The target was an anti-sigma factor antagonist: MQATMQQDGSKAIIKLSGSFTFEVHREFKQVTNSALERNDITALEIDLGDVDYMDSAALGMLLLLNERSAGRKISLVNCKGTVRSVLDIANFSKIFEIH

The starting binder was an antibody Fv: VH: QVQLVQSGAEVKKPGSSVKVSCKASGGTFSTYSIHWVRQAPGQGLEWIGRIDLLFVTTNYNQKFKGRATITADKSTSTAYMELSSLRSEDTAVYYCARGTHYSLYILAYWGQGTLVTVSS VL: QIQLTQSPSSLSASVGDRVTITCSASSSIFDIYWYQQKPGKAPKAWIYYTKYLQSGVPSRFSGSGSGTDYTLTISSLQPEDFATYYCQQQSSYTSTFGGGTKVEIK

This is the structural model for those sequences.
């Protein structure tokens, strides 16, 4: 799994690719921490368009990110196929904006 | 409110099996992991295993692999833990537990416990 | 599997004392979880992801650590803190608990 970060104004865009599982916990935590430690970041966008698999650990990492974000808006974008189905079944639209 | 209600106490002979049930109410059963944890009298907590209800996967403490089987019935919102080839050392209170979220792994909700006594 | 060793196994302290409980892992882990258990009761979730307090946990509790060494600290012990505290880790979708630390108030 690869995780990269770009900044677009006050928004951090974090793109994930591959399998989003417990294996990537360290990389995901590091990338998201670097975004959340910036005072000029007020929103996060998590791009899941190149994620082909995610499991319960991935869902937990997204929920913890929401808690760590301290009220910043988090959007999950480019959610398709199995990833979108998992997010829908888990009712993540009640927590995140999903596009 | 999330509640976990377990089956009643059991007395078993060595070599037999026990199956403990855990009925969940409040919240959506199919979107959580159910864990099983035991505690022998005067002893600490011992993790047995879990079932992930969304992905339908199980994971076990290596100590119990081959003896413990964790299953679930989504239609009744009930998880089960079966422990076979019982020995006196298996005498314990058996808890089911779940988290507030899928993969945070902190066990926020616990059943009342089921005492299983293994004696001849 | 990763083993967790808690120290001390028991302690006795006065109200107002600072109490520190340690949890050492046999190999590096990412985060630790803490539970409080009182006699005759199921455990209660206390601290998650090393440092975040569960709802309702008093601010005198804190957690810290990384790698193999983790701590739970009570800055000023209160009578209601009498309990046994357990650490827990998660690795490869499996888990283990520490042996517990019994805190008794003098």
């Amino acid at each position: 799994m690869q995780a990269t970060m770009q900044q677009d104004g006050s928004k951090a865009i974090i793109k994930l690719s591959g399998s989003f599982t417990f294996e990537v916990h360290r990389e995901f935590k590091q990338v998201t921490n670097s975004a959340l430690e910036r005072n000029d970041i007020t929103a996060l966008e998590i791009d899941l368009g190149d994620v082909d698999y995610m499991d319960s650990a991935a869902l937990g990492m997204l929920l913890l990110l929401n808690e760590r974000s301290a009220g910043r808006k988090i959007s999950l974008v480019n959610c398709k196929g199995t990833v979108r189905s998992v997010l829908d079944i888990a009712n993540f639209s009640k927590i995140f904006e999903i596009h | 409110q999330v509640q976990l209600v377990q089956s009643g106490a059991e007395v078993k002979k060595p070599g037999s099996s026990v199956k403990v049930s855990c009925k969940a109410s409040g919240g959506t059963f199919s979107t959580y992991s159910i864990h099983w944890v035991r505690q022998a009298p005067g002893q600490g907590l011992e993790w047995i295993g879990r079932i992930d209800l969304l992905f339908v996967t199980t994971n076990y403490n290596q100590k119990f692999k081959g003896r413990a089987t964790i299953t679930a019935d989504k239609s009744t919102s009930t998880a089960y833990m079966e422990l076979s080839s019982l020995r006196s050392e298996d005498t314990a209170v058996y808890y089911c537990a779940r988290g507030t979220h899928y993969s945070l792994y902190i066990l926020a909700y616990w059943g009342q416990g089921t005492l299983v006594t293994v004696s001849s | 599997q990763i083993q967790l060793t808690q120290s001390p196994s028991s302690l006795s302290a006065s109200v107002g004392d600072r109490v520190t409980i340690t949890c050492s892992a046999s190999s590096s882990i990412f985060d630790i979880y803490w539970y409080q258990q009182k006699p005759g009761k199921a455990p209660k979730a206390w601290i998650y992801y090393t440092k975040y307090l569960q709802s309702g946990v008093p601010s005198r509790f804190s957690g810290s650590g990384s790698g193999t060494d983790y701590t739970l600290t009570i800055s000023s012990l209160q009578p209601e803190d009498f309990a046994t505290y357990y650490c827990q880790q998660q690795s490869s979708y499996t888990s283990t608990f520490g042996g517990g630390t019994k805190v008794e108030i003098k």

The prefixes H: and L: mark the antibody's heavy and light chains, and unprefixed residues belong to the target. Numbering is sequential along each chain. All structures were predicted, and the binding outcomes were computed from them rather than measured.

The site was largely helical, with a hydrophobic surface (Phe22, Leu59, Leu63, Leu64, Val86, Ile89) and polar partners including Lys29, Asp55, Ser56 and Glu67. Initially, CDR-H2 lay against Ser56, Val86 and Ile89, CDR-H3 covered the three leucines, and the light chain reached Phe22, Lys29 and Glu67. Each design was built on and compared with the reference, meaning the best design up to that point.

## Design 1: H:Y102F

With H:Y102F in CDR-H3, predicted binding was essentially unchanged, and the starting antibody remained the reference. The tyrosine had rested against Leu59, whereas phenylalanine only grazed Gly60, and H:His101 lost its contact with Leu63. The hydroxyl apparently contributed little.

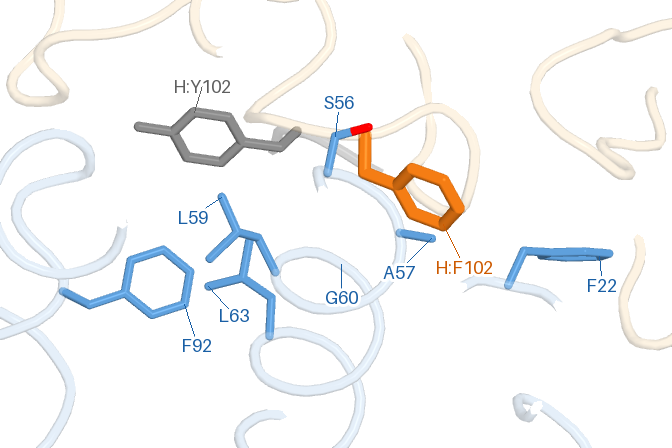
H:Y102F near Leu59, Gly60 and Leu63, with the old side chain in gray, the new one in orange and target residues in blue. Throughout, dashed lines are the polar contacts of just the one model drawn; the description keeps to bonds found in a majority of the models.

## Design 2: H:L54V/L:Y52W/L:Y93E

Computed binding went down with H:L54V/L:Y52W/L:Y93E. H:Leu54 had touched Ile89, and L:Tyr52 had brushed Arg68. L:Tyr93 had packed against Phe22, Asp55 and Ala57, hydrogen bonding to Asp55 and the Phe22 backbone. The variant could not be placed reliably. Glutamate might have been repelled by Asp55, but its effect was not isolated.

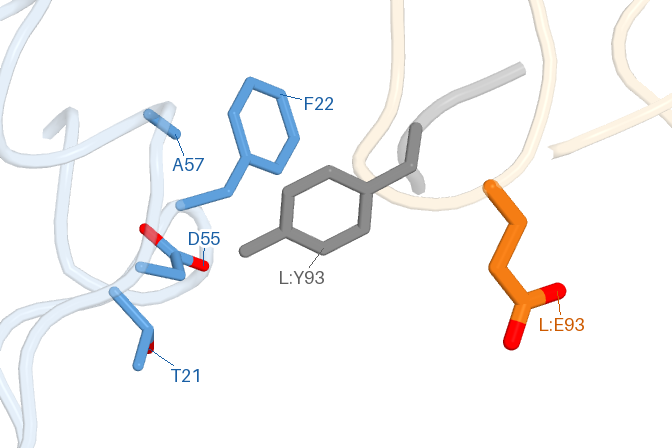
L:Y93E beside Thr21, Phe22, Asp55 and Ala57.

## Design 3: H:F55S/H:S103K

The pair H:F55S/H:S103K reduced predicted binding. In CDR-H2, H:Phe55 had spanned Asp55, Ser56, Leu59 and Val86, while H:Ser103 had no consistent partner. No dependable complex emerged. Losing the ring was a plausible cause, although lysine may have contributed.

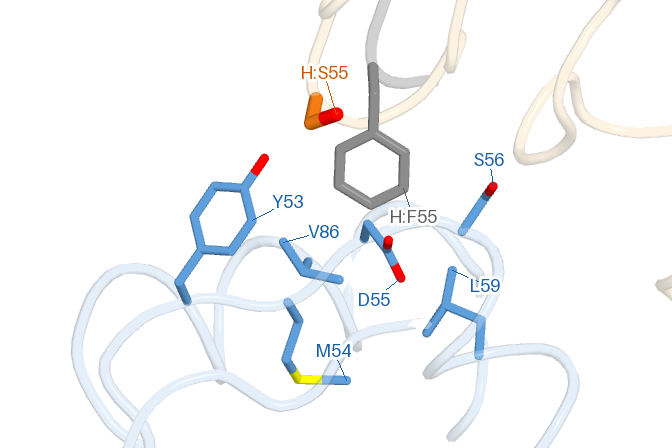
H:F55S near Asp55, Ser56, Leu59 and Val86.

## Design 4: H:F55V

Alone, H:F55V was computed to be strongly unfavorable, and the binding geometry became uncertain. Valine is hydrophobic but short and branched, so it probably could not replace a flat ring reaching from Asp55 to Val86.

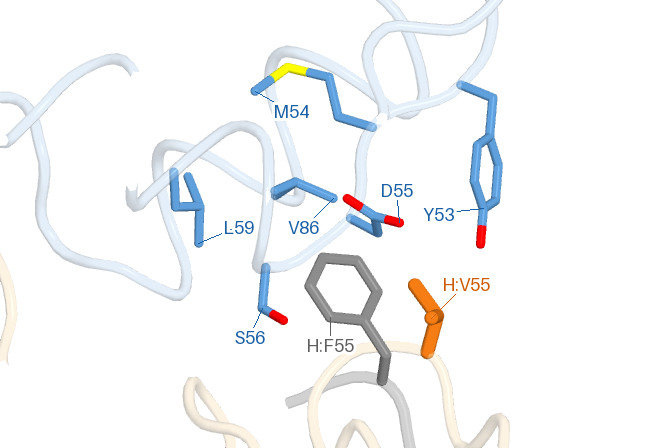
H:F55V facing Asp55, Ser56, Leu59 and Val86.

## Design 5: H:Y102F/H:L104V

Predicted binding was reduced by H:Y102F/H:L104V. The original residues had contacted Leu59 and Leu64, respectively, and their replacements could not be positioned with confidence. Since H:Y102F alone had been neutral, shortening H:Leu104 was the likelier cause.

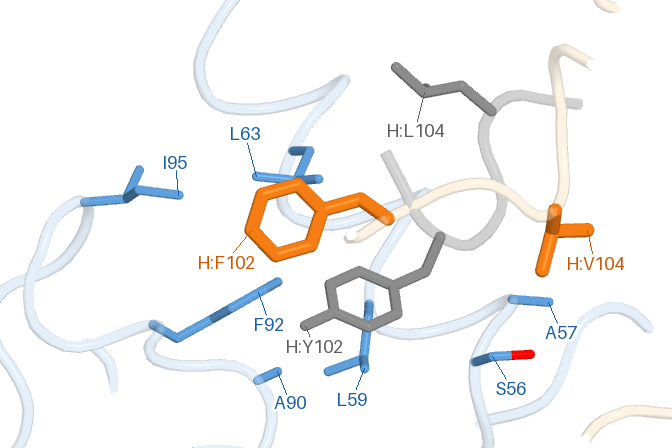
H:Y102F/H:L104V near Ala57, Leu59 and Leu63.

## Design 6: L:F30L/L:Y49N/L:Y93I

The combination L:F30L/L:Y49N/L:Y93I was computed to be unfavorable. It removed aromatic rings that had met Phe22 and Arg26 (L:Phe30), Leu64 (L:Tyr49), and Phe22, Asp55 and Ala57 (L:Tyr93). Isoleucine also lacks tyrosine's hydrogen-bonding hydroxyl. Without a trustworthy structure or single substitutions, these losses could not be separated.

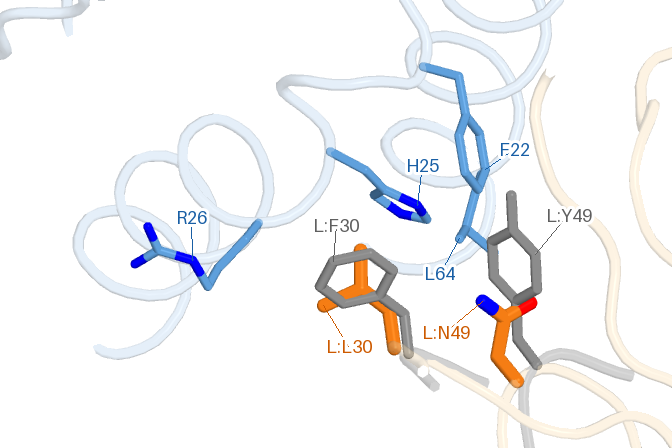
L:F30L/L:Y49N with Phe22, His25, Arg26 and Leu64.

## Design 7: H:T100S/H:H101F/H:Y105F

After H:T100S/H:H101F/H:Y105F, computed binding went down. Of these CDR-H3 residues, only H:His101 had steadily touched the target, at Leu63. The modelled complex was too uncertain to explain the decline.

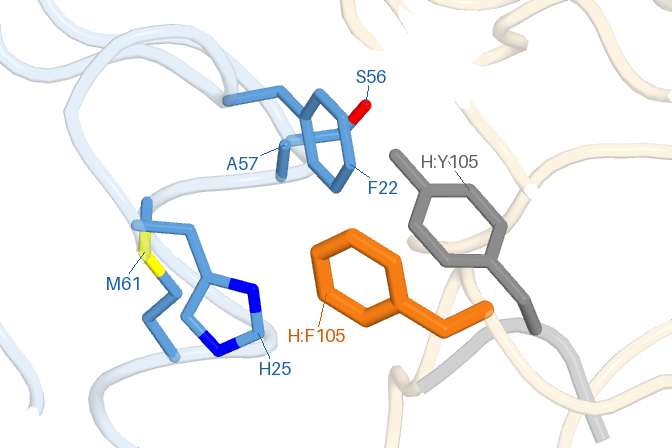
H:Y105F with Phe22, His25, Ala57 and Met61.

## Design 8: H:Y102P/L:D31E

Predicted binding was greatly improved by H:Y102P/L:D31E, which became the reference. Proline met Ala90, where tyrosine had met Leu59. The longer L:Glu31 kept the salt bridge to Lys29 and also reached Leu64.

The antibody shifted, bringing H:Thr31 onto Ile89 and H:Ser103 onto Leu59. L:Phe30 moved from Arg26 to Lys29, and L:Tyr93 left Ala57. Proline restricts the backbone and may have stabilized a suitable loop shape, but this design could not assign the gain to either substitution.

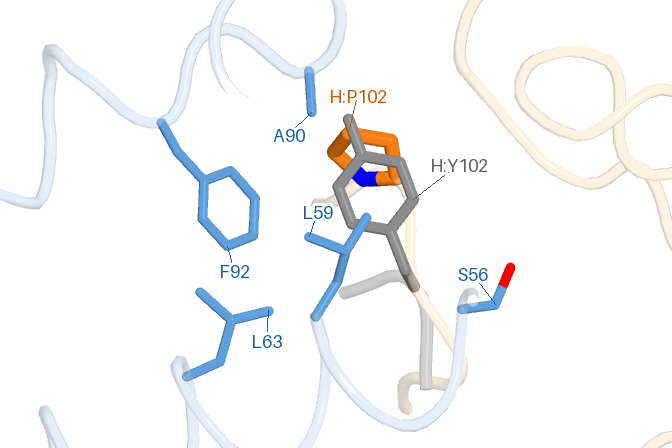
H:Y102P near Leu59, Leu63 and Ala90.

## Design 9: H:S103D/L:S28I/L:Y93F

Computed binding went down sharply with H:S103D/L:S28I/L:Y93F. In the reference, H:Ser103 lay against Leu59, L:Ser28 hydrogen bonded to Arg26, and L:Tyr93 had no persistent contact. No reliable arrangement was found for the variant. Placing a charge beside Leu59 and losing the bond to Arg26 were both possible costs.

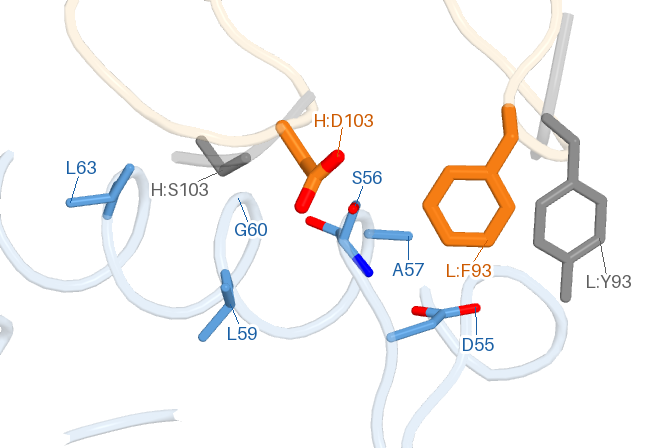
H:S103D/L:Y93F overlaid on the reference pose, near Asp55, Ser56 and Leu59.

## Design 10: H:Y105F

By itself, H:Y105F greatly reduced predicted binding. Tyrosine had only skimmed Leu63, while phenylalanine settled against Leu64 in a shifted complex. H:His101 gained a hydrogen bond to Glu67, and H:Thr31 moved from Ile89 to Ala90, but H:Phe55 lost Leu59 and H:Pro102 lost Ala90. This mixed exchange did not readily explain so large a drop.

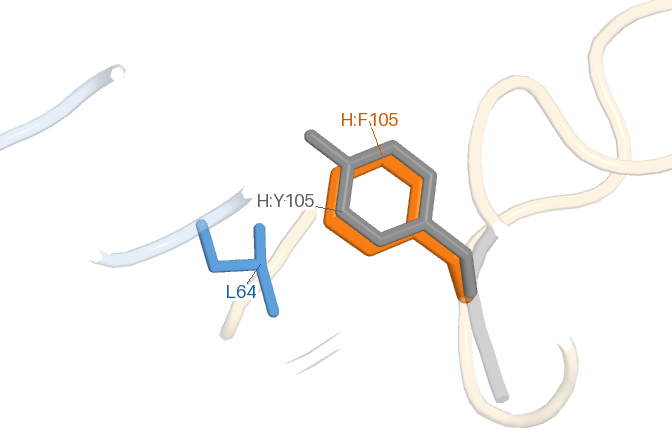
H:Y105F beside Leu64, with the old binder overlaid on the new pose.

## Design 11: H:T31I/H:Y105F/L:K51D

Computed binding went up with H:T31I/H:Y105F/L:K51D, and all three were carried forward. In CDR-H1, isoleucine packed against Ala90, whereas threonine had touched Ile89. Neither H:Phe105 nor either residue at light-chain position 51 made a steady contact.

As the antibody shifted, H:His101 gained Gly60, Leu64 and a hydrogen bond to Glu67. H:Phe55 and H:Ser103 lost Leu59, and H:Pro102 lost Ala90. Because H:Y105F alone had been unfavorable, one or both companions presumably compensated, perhaps through the more hydrophobic isoleucine.

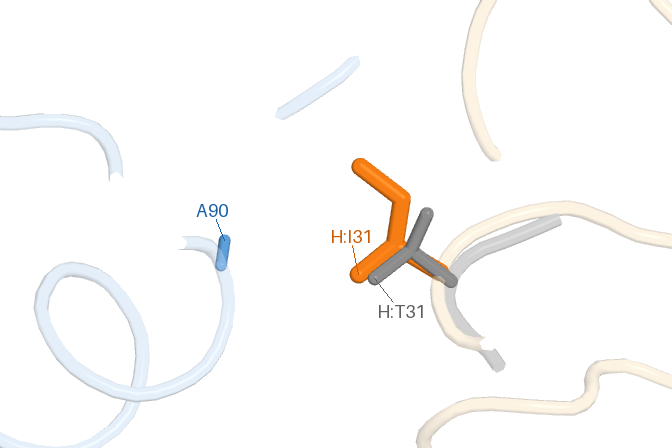
H:T31I beside Ala90, with the old binder overlaid on the new pose.

## Design 12: H:F55L/L:Q90H

The substitutions H:F55L/L:Q90H were computed to be unfavorable. Leucine retained the contact with Asp55 but lost Ser56 and Val86, while histidine touched Phe22 as glutamine had. H:Ser103 lost a hydrogen bond to Ser56, and H:Leu104 left Gly60 and Met61, although H:Leu54 and H:Phe105 gained contacts. Though not isolated here, the change at H:Phe55 again suggested a need for the ring.

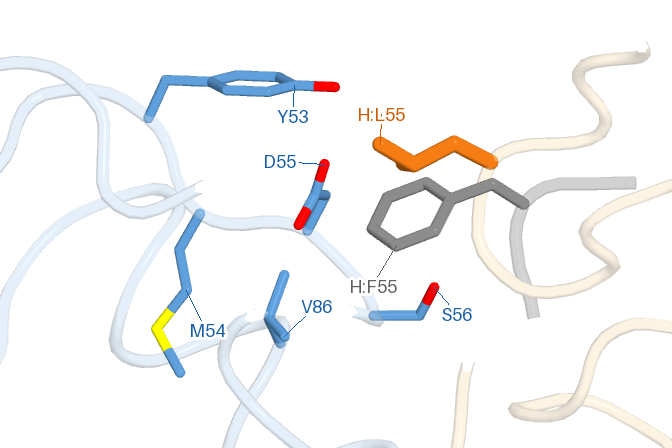
H:F55L near Asp55, Ser56 and Val86.

## Design 13: H:P102Y/H:A108G/L:S95Y

Predicted binding was much reduced with H:P102Y/H:A108G/L:S95Y. In the reference, H:Pro102 nestled among Ser56, Leu59, Gly60 and Leu63, while the other two positions had no regular partners. That made proline's removal the leading suspect, although the variant gave no dependable structure.

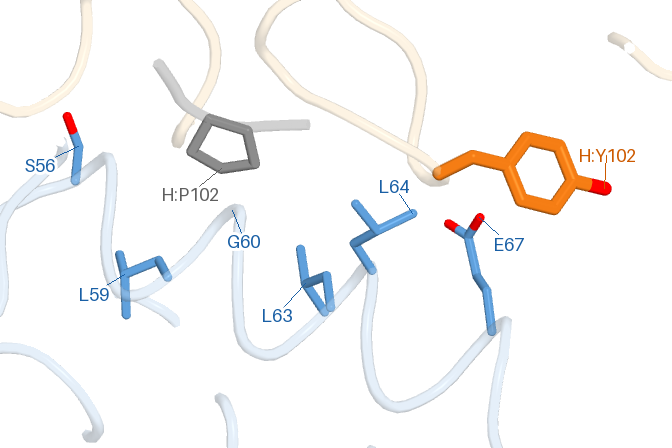
H:P102Y overlaid on the reference pose, near Ser56, Leu59, Gly60 and Leu63.

## Design 14: H:G99D

H:G99D improved predicted binding and gave a new reference. Neither glycine nor aspartate steadily contacted the target. Elsewhere, L:Glu31 gained packing and a hydrogen bond with His25, while L:Tyr52 lost its hydrogen bond to Arg68. The effect was probably indirect, perhaps through reduced flexibility at the base of CDR-H3.

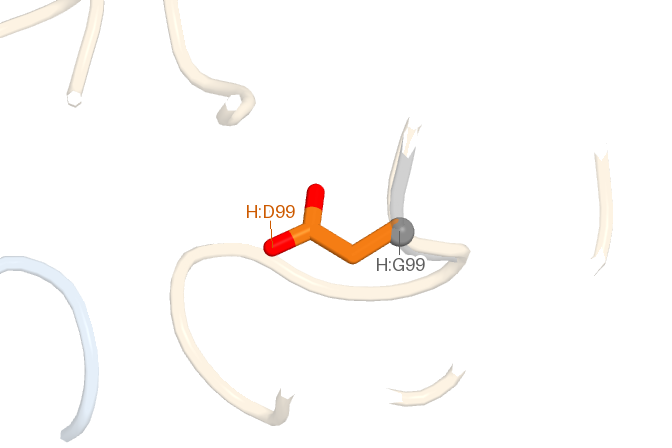
H:G99D, with no target residue close enough to be drawn.

## Design 15: H:L54G/H:P102N/L:F30L

The set H:L54G/H:P102N/L:F30L was computed to be highly unfavorable. Glycine gave up the contact with Ile89, and asparagine kept only Leu63 among proline's partners. L:Leu30 touched His25 as phenylalanine had. H:His101 and H:Leu104 both lost Leu64. The loss of hydrophobic packing apparently outweighed new light-chain contacts with Arg68 and Asp55.

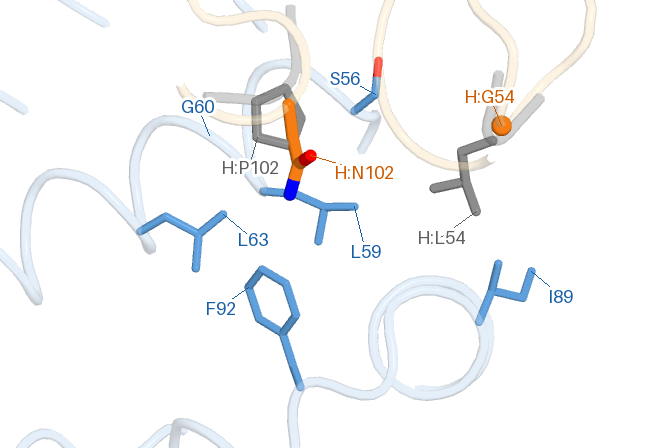
H:L54G/H:P102N near Leu59, Leu63 and Ile89.

## Design 16: H:P102Y

Computed binding went down steeply with the single reversion H:P102Y. Tyrosine kept Leu59 and Leu63 but lost Ser56 and Gly60. H:Ser103 and L:Tyr93 also left Ala57, and H:Leu104 left Leu64. This isolated proline's value in this background. Gly60 has no side chain, and a compact proline probably let the loop approach that helix closely.

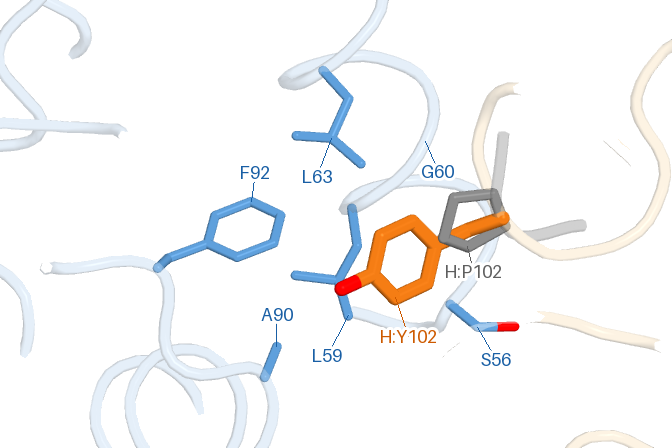
H:P102Y against Ser56, Leu59, Gly60 and Leu63.

## What the predictions favored

Design 14 was best overall, with predicted binding greatly improved over the start. It carried H:T31I/H:G99D/H:Y102P/H:Y105F/L:D31E/L:K51D.

Its sequence was: VH: QVQLVQSGAEVKKPGSSVKVSCKASGGTFSIYSIHWVRQAPGQGLEWIGRIDLLFVTTNYNQKFKGRATITADKSTSTAYMELSSLRSEDTAVYYCARDTHPSLFILAYWGQGTLVTVSS VL: QIQLTQSPSSLSASVGDRVTITCSASSSIFEIYWYQQKPGKAPKAWIYYTDYLQSGVPSRFSGSGSGTDYTLTISSLQPEDFATYYCQQQSSYTSTFGGGTKVEIK

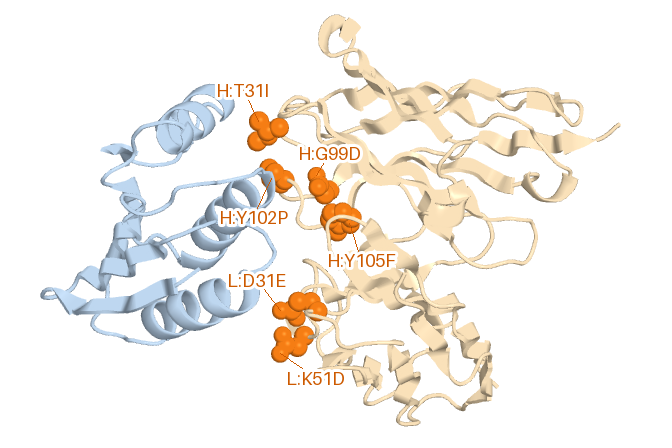
The final complex, with the target in pale blue, the binder in pale orange and side chains that differ from the start as orange spheres.

The predictions favored a CDR-H3 fitted closely to the helix around Gly60. Compact H:Pro102 sat at its center, H:Leu104 supplied hydrophobic reach from Phe22 to Leu64, and H:His101 combined packing with a hydrogen bond to Glu67. Single substitutions supported proline at H:102, an aromatic ring at H:55 and, outside the contact surface, aspartate over glycine at H:99.

Around this core, the favored design placed aliphatic H:Ile31 and H:Leu54 against Ala90 and Ile89, acidic H:Asp52 beside Ser56, and acidic L:Glu31 beside Lys29 and His25. Aromatic L:Phe30, L:Tyr49 and L:Tyr93 covered the Phe22 and His25 region, with L:Tyr93 also hydrogen bonding to Asp55. These preferences were less certain, resting on contacts or combined substitutions.

The predictions argued against smaller side chains at H:55, against restoring tyrosine at H:102, and against H:Y105F without its accompanying substitutions. More tentatively, they disfavored shortening the interface leucines, charging H:103 or stripping the light chain of its aromatic rings.